# Antibody Fv variants against a DUF1858 domain-containing protein

The target is a DUF1858 domain-containing protein from unclassified Armatimonadota.

Target sequence: MSTNFEITKESIIADVLREHPECIEVFDRHHMPCRTCMGASVGTLAEGAMMHDLDLDTILAELRECCARSGSGNSAPTSEP

Starting Fv, numbered sequentially along each chain: VH: QVQLQESGPGLVKPSETLSLTCTVSGFIISESFLHWVRQAPGKGLEWLGVIFPSRKTLYNTPFTSRLTISVDTSKNQFSLKLSSVTAADTAVYYCARMEGGYFDHWGQGTLVTVSS VL: EIVLTQSPDFQSVTPKEKVTITCRASQSVSNHLHWYQQKPDQSPKLLIKHATQLVSGIPSRFSGSGSGTDFTLTINSLEAEDAATYYCQQTHSSPLTFGQGTKLEIK

Predicted starting complex, target first:
């Protein structure tokens, strides 16, 4: 069964990064410590944005754009944080 | 006005379960990050854990096997249970709300003494 | 776990003096560092959020600076009511941790 991973406000941050490793750059731009923060393993995008006082709609739009931009043959996930 | 207030027994016997309730008002409890923090007499602050709006919990490492945090939205309350207590668990216990990554409101604190 | 080390542990100060308290993190916490004041027999009160942002209602003699690993809380002209214990807290990484505290007393 293929995975149809849609990015929504209820998406878990860890799952977003697992399915779309390139999205780390969006989180880094917003200074969201998604590898180490309290919500990284269990928190939703909405909860992470709330926790870090960020605009959720902006984060979602940038994540969706990042994933769309990389859809034509994106390479394997990077091993560097 | 945002308010939090801890309540529960002030004396707990060793090996029993410490149980506290935080009653809140002035905000929507089901949409909040809610924390427990304690402070042993004369000592600093120690974070115990948090419950998320999604009801997921994270606990500080020493407490993962003994601590339960839960929410009752119908009563505007969230609770702490800490099992198998010892004298080392004697402290003032605070509940707190997290907003924007910081604790903007704290309860007044309640002293719990663990003694025979 | 990120350890926060405050300096000094204790300071006796004269009113009107400038007071500086430092907080050093064992690894970067970006700006996710907050300062609290705790007076005797009271709960902590938030003073500075995100390293530098003064909370509404807190006197302007309080300020915060720093990012990453080195942070400073400054009281520019100490008042008697500022006698308290001050804590830094990081919320960058779980578990959330506090510094050990800095107690200020009035001479």
């Amino acid at each position: 069964m293929s995975t149809n991973f849609e990015i929504t406000k209820e998406s878990i941050i860890a799952d977003v990064l697992r399915e779309h490793p390139e999205c780390i750059e969006v989180f880094d731009r917003h200074h969201m410590p998604c590898r180490t923060c309290m919500g990284a393993s269990v928190g939703t995008l909405a909860e992470g944005a709330m926790m870090h006082d960020l605009d959720l709609d902006t984060i979602l739009a940038e994540l969706r754009e990042c994933c769309a931009r990389s859809g034509s043959g994106n390479s394997a996930p990077t091993s560097e944080p | 006005q945002v308010q939090l207030q801890e309540s529960g027994p002030g004396l707990v016997k060793p090996s029993e379960t410490l149980s506290l309730t935080c009653t809140v008002s002035g905000f929507i409890i089901s949409e909040s990050f809610l924390h427990w923090v304690r402070q042993a007499p004369g000592k600093g602050l120690e974070w115990l854990g948090v419950i998320f709006p999604s009801r997921k919990t994270l606990y500080n490492t020493p407490f993962t096997s003994r601590l339960t945090i839960s929410v009752d939205t119908s009563k505007n309350q969230f609770s702490l249970k800490l099992s198998s207590v010892t004298a080392a668990d004697t402290a003032v216990y605070y509940c707190a709300r997290m907003e924007g990554g910081y604790f903007d409101h704290w309860g007044q604190g309640t002293l719990v003494t663990v003694s025979s | 776990e990120i350890v926060l080390t405050q300096s000094p542990d204790f300071q006796s100060v004269t009113p009107k003096e400038k007071v500086t308290i430092t907080c050093r993190a064992s690894q970067s916490v970006s700006n996710h560092l907050h300062w609290y004041q705790q007076k005797p027999d009271q709960s902590p009160k938030l003073l500075i959020k995100h390293a530098t942002q003064l909370v509404s209602g807190i006197p302007s003699r309080f300020s915060g600076s720093g990012s990453g690993t080195d942070f400073t809380l400054t009281i520019n002209s100490l008042e008697a009511e500022d006698a308290a214990t001050y804590y830094c807290q990081q919320t960058h990484s779980s578990p959330l941790t506090f510094g050990q505290g800095t107690k200020l007393e009035i001479k």

All structures and outcomes here come from computational prediction, and none has been confirmed by experiment.

## Light p.Ser94Thr

With light p.Ser94Thr in CDR-L3, the mutant is predicted to bind about as tightly as the starting design, which remains the reference. Threonine still rests against target Met38, but the backbone hydrogen bond to target Thr36 disappears, apparently at little cost.

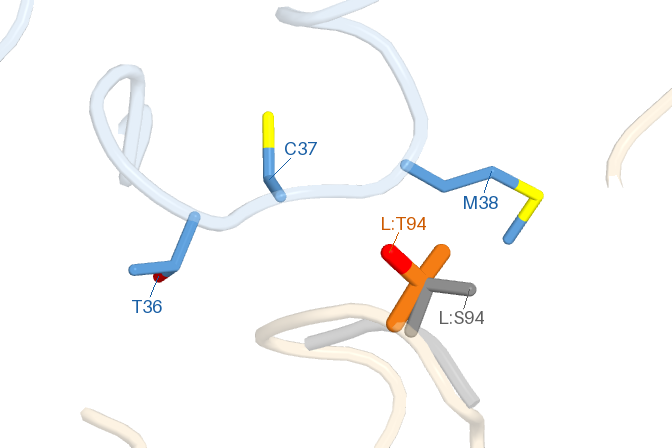
Light p.Ser94Thr, with the old side chain in gray, the new one in orange, and target Thr36, Cys37 and Met38 in blue. These views use one predicted model apiece and draw its polar contacts as dashes; only those that persist from model to model count as bonds in the text.

## Heavy p.Phe33Arg/p.Ser54Leu

The calculation disfavors heavy p.Phe33Arg/p.Ser54Leu, and the pair is dropped. In the reference, Phe33 of CDR-H1 lies against target Glu47, Met50 and Met51, while Ser54 of CDR-H2 hydrogen-bonds to that glutamate through both backbone and side chain. The mutant cannot be placed reliably. A charge beside the methionines or the loss of the hydroxyl could be responsible, but the two effects cannot be separated.

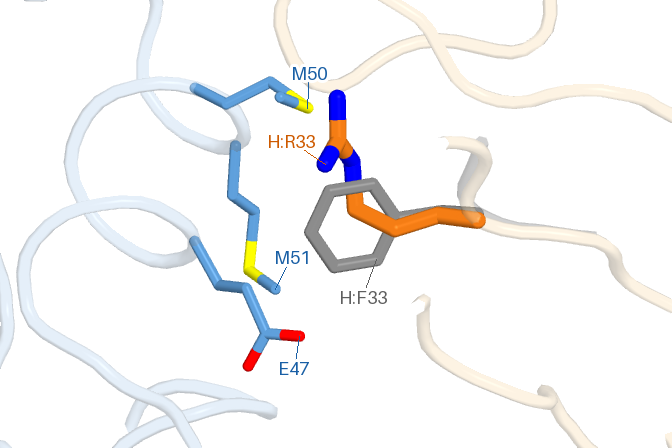
Heavy p.Phe33Arg, laid onto the earlier design's pose, with target Glu47, Met50 and Met51.

## Heavy p.Gly101Phe

Heavy p.Gly101Phe, in CDR-H3, is predicted to bind more weakly and is set aside. The glycine forms a backbone hydrogen bond with target Met51, so the loop runs close to the target here. An aromatic ring may not fit, although the modelled complex is too uncertain to show a clash.

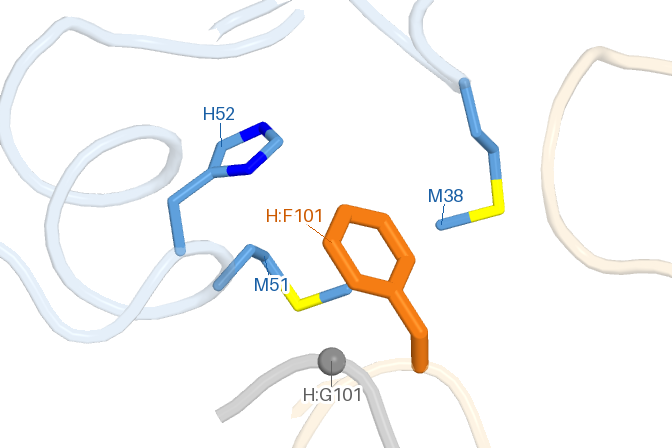
Heavy p.Gly101Phe with target Met38, Met51 and His52.

## Heavy p.Gly101Trp

Weaker binding is also predicted for heavy p.Gly101Trp, so glycine stays. No dependable binding geometry emerges, leaving the fate of the bond to target Met51 unknown. Together, the two aromatic mutants suggest limited room for a large, rigid side chain.

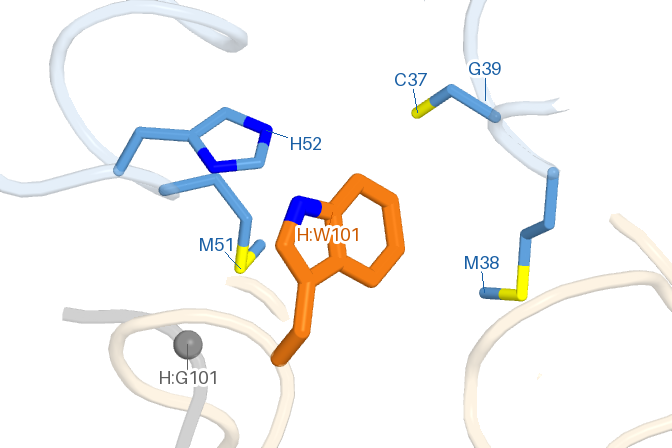
Heavy p.Gly101Trp with target Cys37, Met38, Gly39, Met51 and His52.

## Heavy p.Val50Thr

Heavy p.Val50Thr, in CDR-H2, leaves predicted binding essentially unchanged and is not adopted. Valine and threonine both touch target Met38. Their branched shapes are nearly alike, which probably preserves the contact despite the added hydroxyl.

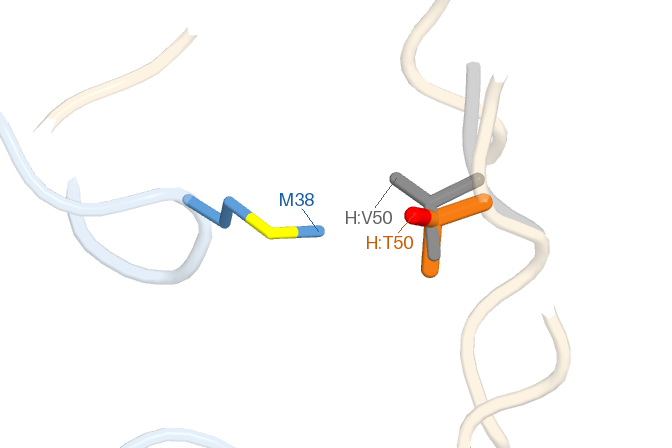
Heavy p.Val50Thr beside target Met38.

## Heavy p.His35Val/p.Phe52Tyr

The calculation neither favors nor disfavors heavy p.His35Val/p.Phe52Tyr, and the reference stands. In CDR-H1, Val35 loses the steady contact that histidine makes with target Met38. In CDR-H2, Tyr52 keeps the ring's packing against target Gly39, Glu47 and Met51, but exchanges packing against Met38 and Val42 for hydrogen bonds to the backbone of Met38 and Gly39.

Elsewhere, heavy Gly100 gains a backbone hydrogen bond with target Met50, and heavy Tyr102 bonds to target Asp53. The new polar contacts may merely offset the lost packing.

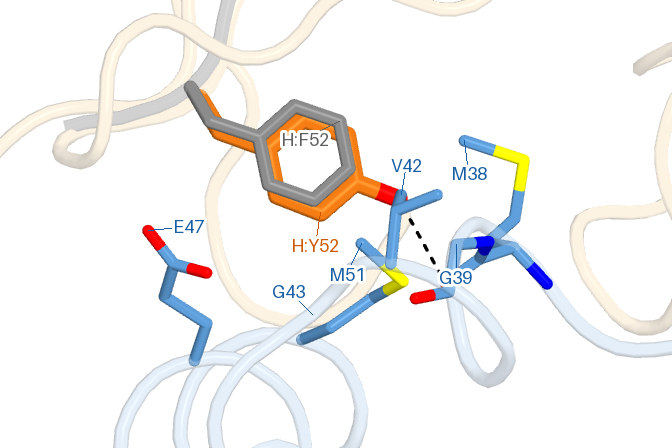
Heavy p.Phe52Tyr with target Met38, Gly39, Val42, Gly43, Glu47 and Met51.

## Heavy p.Ser54Glu

The heavy p.Ser54Glu mutant is predicted to bind more weakly and is discarded. Serine hydrogen-bonds to target Glu47, whereas glutamate would bring a second negative charge to that spot. Without a reliable pose, repulsion remains an inference. Both disfavored mutants at this position remove the small hydroxyl side chain, which may be the common cause.

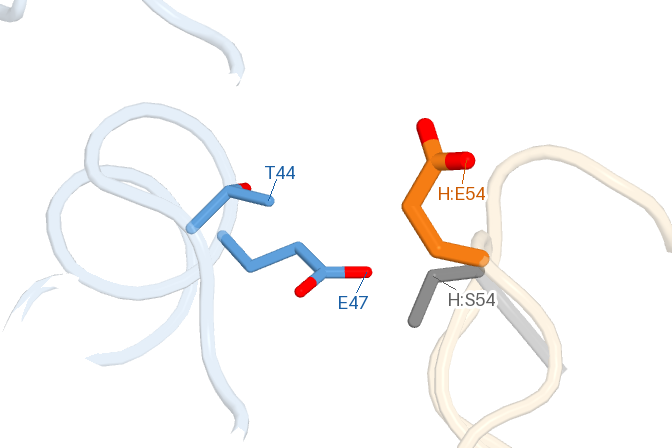
Heavy p.Ser54Glu with target Thr44 and Glu47.

## Heavy p.Gly101Leu

Heavy p.Gly101Leu is predicted to bind more tightly and becomes the reference. Leucine retains the backbone hydrogen bond with target Met51 and adds packing against Met51 and His52. Being smaller and more adaptable, it may fit where the aromatic rings do not. This comparison cannot distinguish the value of the packing from that of replacing a flexible glycine.

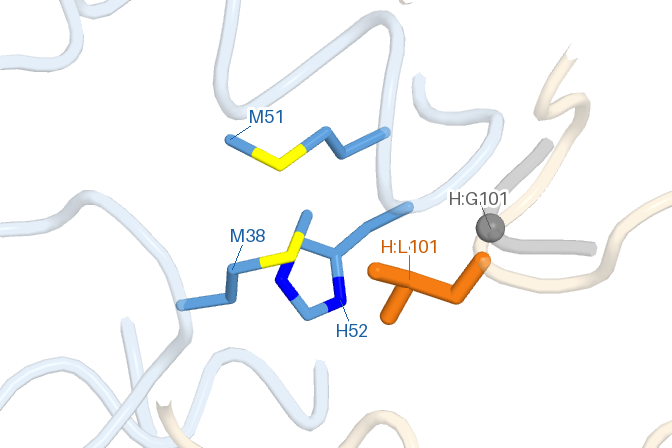
Heavy p.Gly101Leu with target Met38, Met51 and His52.

## Light p.His92Asn

Predicted binding hardly moves with light p.His92Asn in CDR-L3, and histidine is retained. In the current reference, it leans on target Pro33 and shares a backbone hydrogen bond with target Met38. Asparagine only grazes target Pro33, Thr36, Cys37 and Met38, so the histidine's contacts appear dispensable.

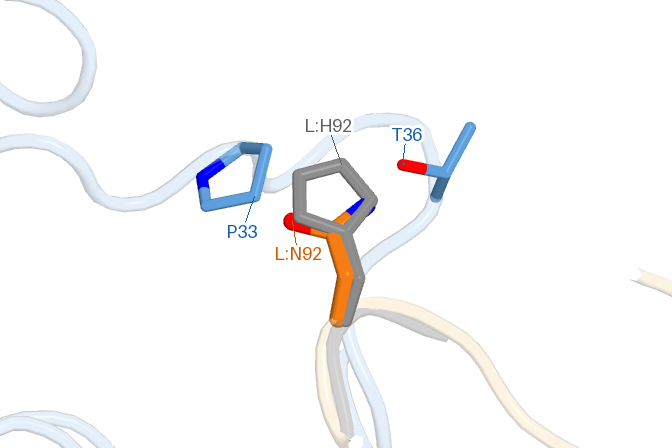
Light p.His92Asn with target Pro33 and Thr36.

## Heavy p.Glu31Ser

Heavy p.Glu31Ser, in CDR-H1, is neutral in the calculation and is not carried forward. Either residue scarcely reaches target Met50. At this edge of the interface, length and charge seem to matter little.

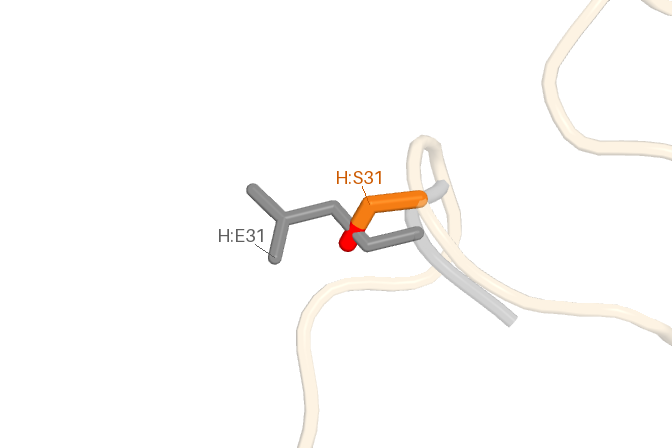
Heavy p.Glu31Ser, with no target residue close enough to be drawn.

## Light p.Thr91Val

The light p.Thr91Val mutant is expected to bind much like the reference, which is kept. Both side chains at this CDR-L3 position make only glancing contact with target Met38, so exchanging a hydroxyl for a methyl group probably buries little more of the target.

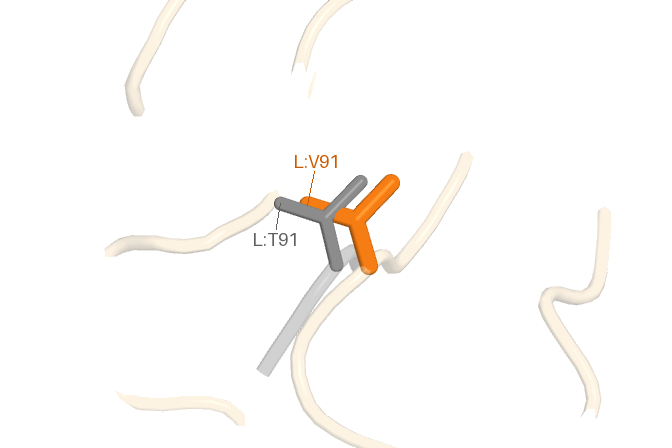
Light p.Thr91Val, with no target residue near enough to appear.

## Heavy p.Leu101Ser

Heavy p.Leu101Ser is predicted to bind about as tightly as the reference, and leucine stays. Serine keeps the backbone hydrogen bond with target Met51 but gives up the packing against Met51 and His52. Meanwhile, heavy Phe52 gains contact with target Met38, light Ser94 gains a backbone bond with target Thr36, and light His92 loses its bond with target Met38.

These shifts may compensate, or a modest side chain may be enough to restrain the loop. Either way, leucine's hydrophobic contacts do not look essential.

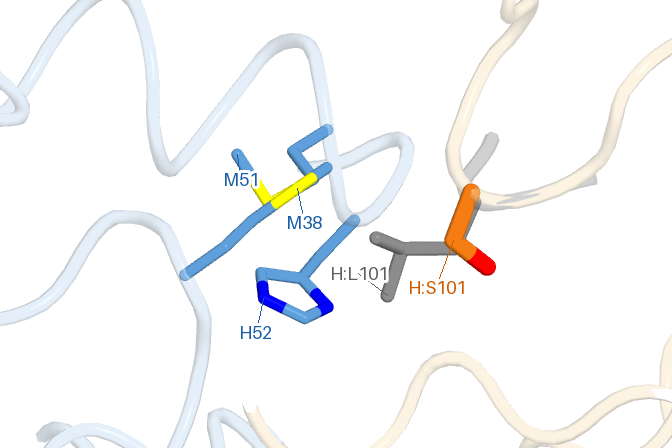
Heavy p.Leu101Ser with target Met38, Met51 and His52.

## Heavy p.Lys56Arg

The calculation favors heavy p.Lys56Arg in CDR-H2, which joins heavy Leu101 in the reference. Lysine contacts only target Val42, while arginine also reaches target Ile12. Since the charge is conserved, the benefit plausibly comes from the longer side chain and its flat guanidinium group covering more nonpolar surface. The gain comes even though heavy Leu101 loses its backbone bond with target Met51.

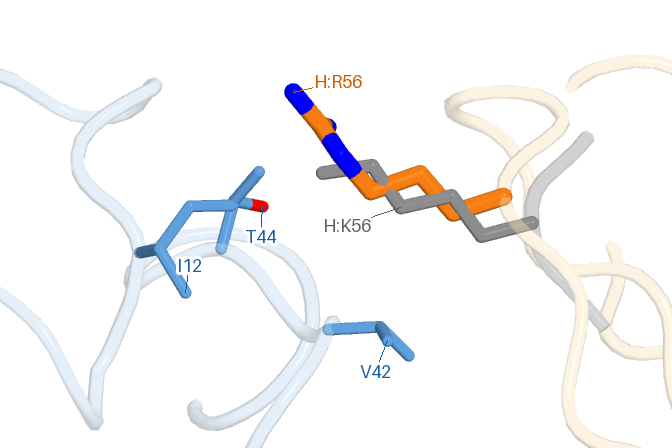
Heavy p.Lys56Arg with target Ile12, Val42 and Thr44.

## Heavy p.Leu58Trp

With heavy p.Leu58Trp in CDR-H2, the Fv is predicted to bind more weakly, so leucine is kept. Leucine touches target Val42, and tryptophan extends this to Met38 and Ser41. Heavy Phe52 also gains contact with target Met38, and a backbone bond between light Ser94 and target Thr36 replaces the one between light His92 and target Met38. These contacts do not explain the decline, and they show that a broader footprint need not be favored.

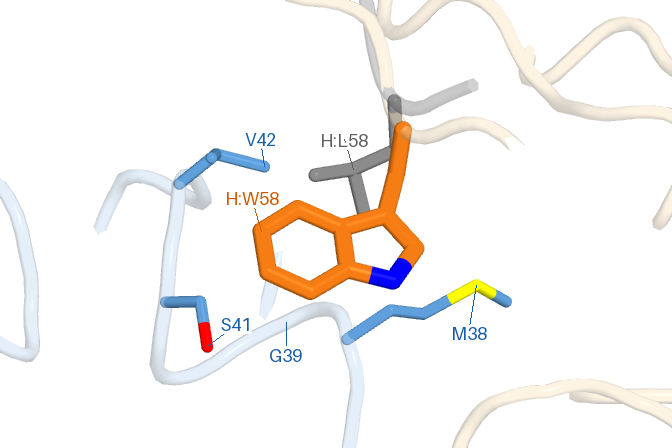
Heavy p.Leu58Trp with target Met38, Gly39, Ser41 and Val42.

## Heavy p.Leu101Asn/light p.His92Asp

No appreciable change in binding is predicted for heavy p.Leu101Asn/light p.His92Asp, and neither replacement is adopted. Heavy Asn101 only brushes target Met51, against which leucine packs. Light Asp92 gives up the histidine's packing against target Pro33 and its hydrogen bonds to target Thr36 and Met38.

Heavy His35, Phe52 and Leu58 all gain contact with target Met38, the last leaving target Val42. This repacking may balance the losses.

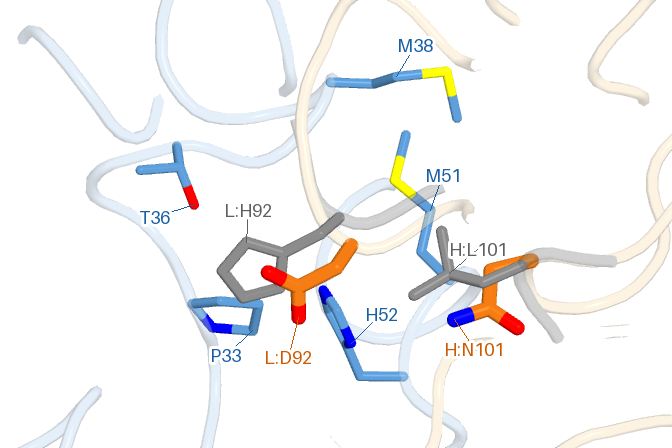
Heavy p.Leu101Asn/light p.His92Asp with target Pro33, Thr36, Met38, Met51 and His52.

## Light p.His92Val

Light p.His92Val comes out about level in the calculation, leaving the reference as it is. Valine preserves the contact with target Pro33 and the backbone bond with target Met38, but its side chain cannot hydrogen-bond to target Thr36. As with asparagine and aspartate, the position appears tolerant.

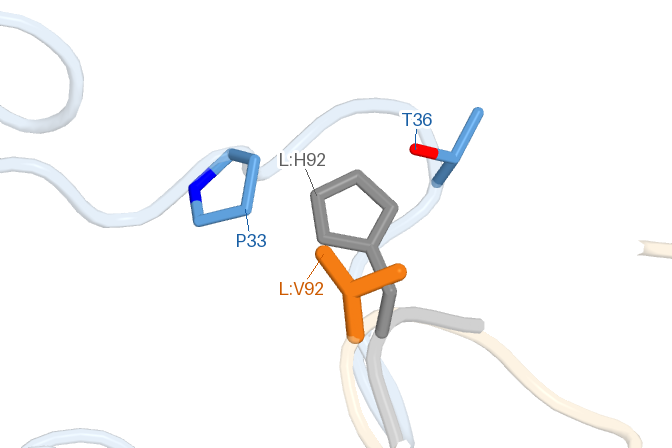
Light p.His92Val with target Pro33 and Thr36.

## Heavy p.Gly100Gln/light p.Leu96Pro

Tighter binding is predicted for heavy p.Gly100Gln/light p.Leu96Pro, and both replacements enter the reference. In CDR-H3, glycine hardly meets target Met51, whereas glutamine lies against target Asp53 and hydrogen-bonds to it, an amide being a natural partner for a carboxylate. In CDR-L3, proline maintains leucine's contact with target Met38 and may stiffen the loop.

Light Ser94 gains a backbone bond with target Thr36 and packing against Met38. Heavy Leu58 shifts from target Val42 to Met38, and light His92 loses its backbone bond with that methionine. Neither replacement is tested alone, so the credit belongs to the pair.

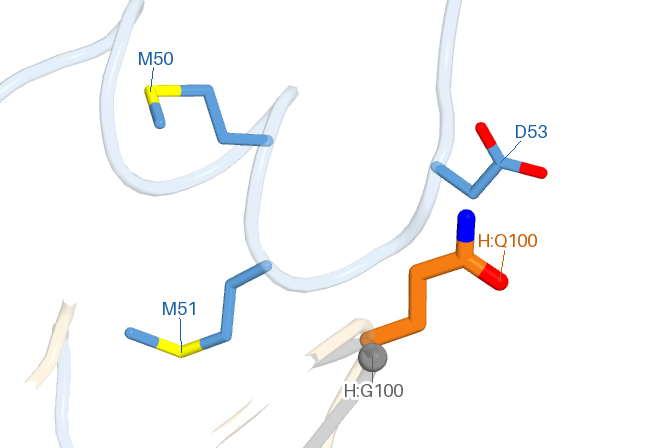
Heavy p.Gly100Gln with target Met50, Met51 and Asp53.

## Heavy p.Lys56Arg/p.Gly100Gln/p.Gly101Leu with light p.Leu96Pro

The best design of the series carries these four replacements. It is predicted to bind far more tightly than the starting Fv, and its interface is modelled with moderate confidence.

Final sequence: VH: QVQLQESGPGLVKPSETLSLTCTVSGFIISESFLHWVRQAPGKGLEWLGVIFPSRRTLYNTPFTSRLTISVDTSKNQFSLKLSSVTAADTAVYYCARMEQLYFDHWGQGTLVTVSS VL: EIVLTQSPDFQSVTPKEKVTITCRASQSVSNHLHWYQQKPDQSPKLLIKHATQLVSGIPSRFSGSGSGTDFTLTINSLEAEDAATYYCQQTHSSPPTFGQGTKLEIK

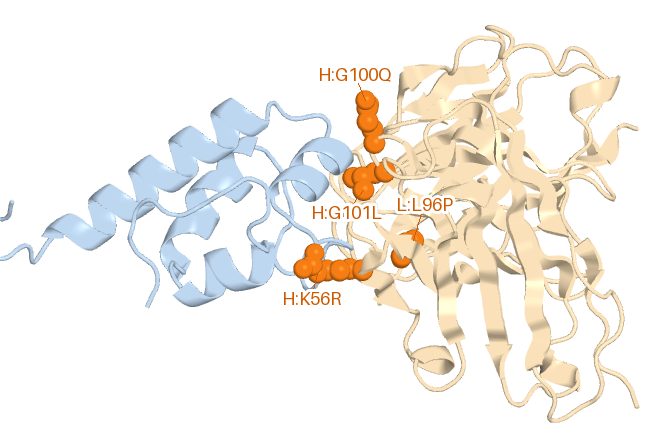
The whole final complex, with the target in pale blue, the binder in pale orange, and side chains that differ from the start as orange spheres.

## What the predictions favor against this target

The predictions favor a largely nonpolar surface around target Met38 and Met51. Heavy Leu58 and Met98 and light Ser94 and Pro96 surround the first methionine. The aromatic rings of heavy Phe33 and Phe52 cover the second along with target Glu47, while heavy Met98 and Leu101 add contact with target Met51.

Around this core, the favored design meets the target's acids with neutral hydrogen-bond donors: a small serine at heavy 54 for target Glu47, and a glutamine at heavy 100 for target Asp53, the latter supported only together with light Pro96. Arginine is preferred to lysine at heavy 56, where it spans target Ile12 and Val42. Heavy 101 suits a small or medium nonaromatic side chain, with leucine favored over glycine and serine doing about as well as leucine. Heavy 31 and 50 and light 91, 92 and 94 accept the replacements tried without benefit.

The calculation argues against aromatic bulk at heavy 101, tryptophan at heavy 58, glutamate at heavy 54, and the combination of arginine at heavy 33 with leucine at heavy 54.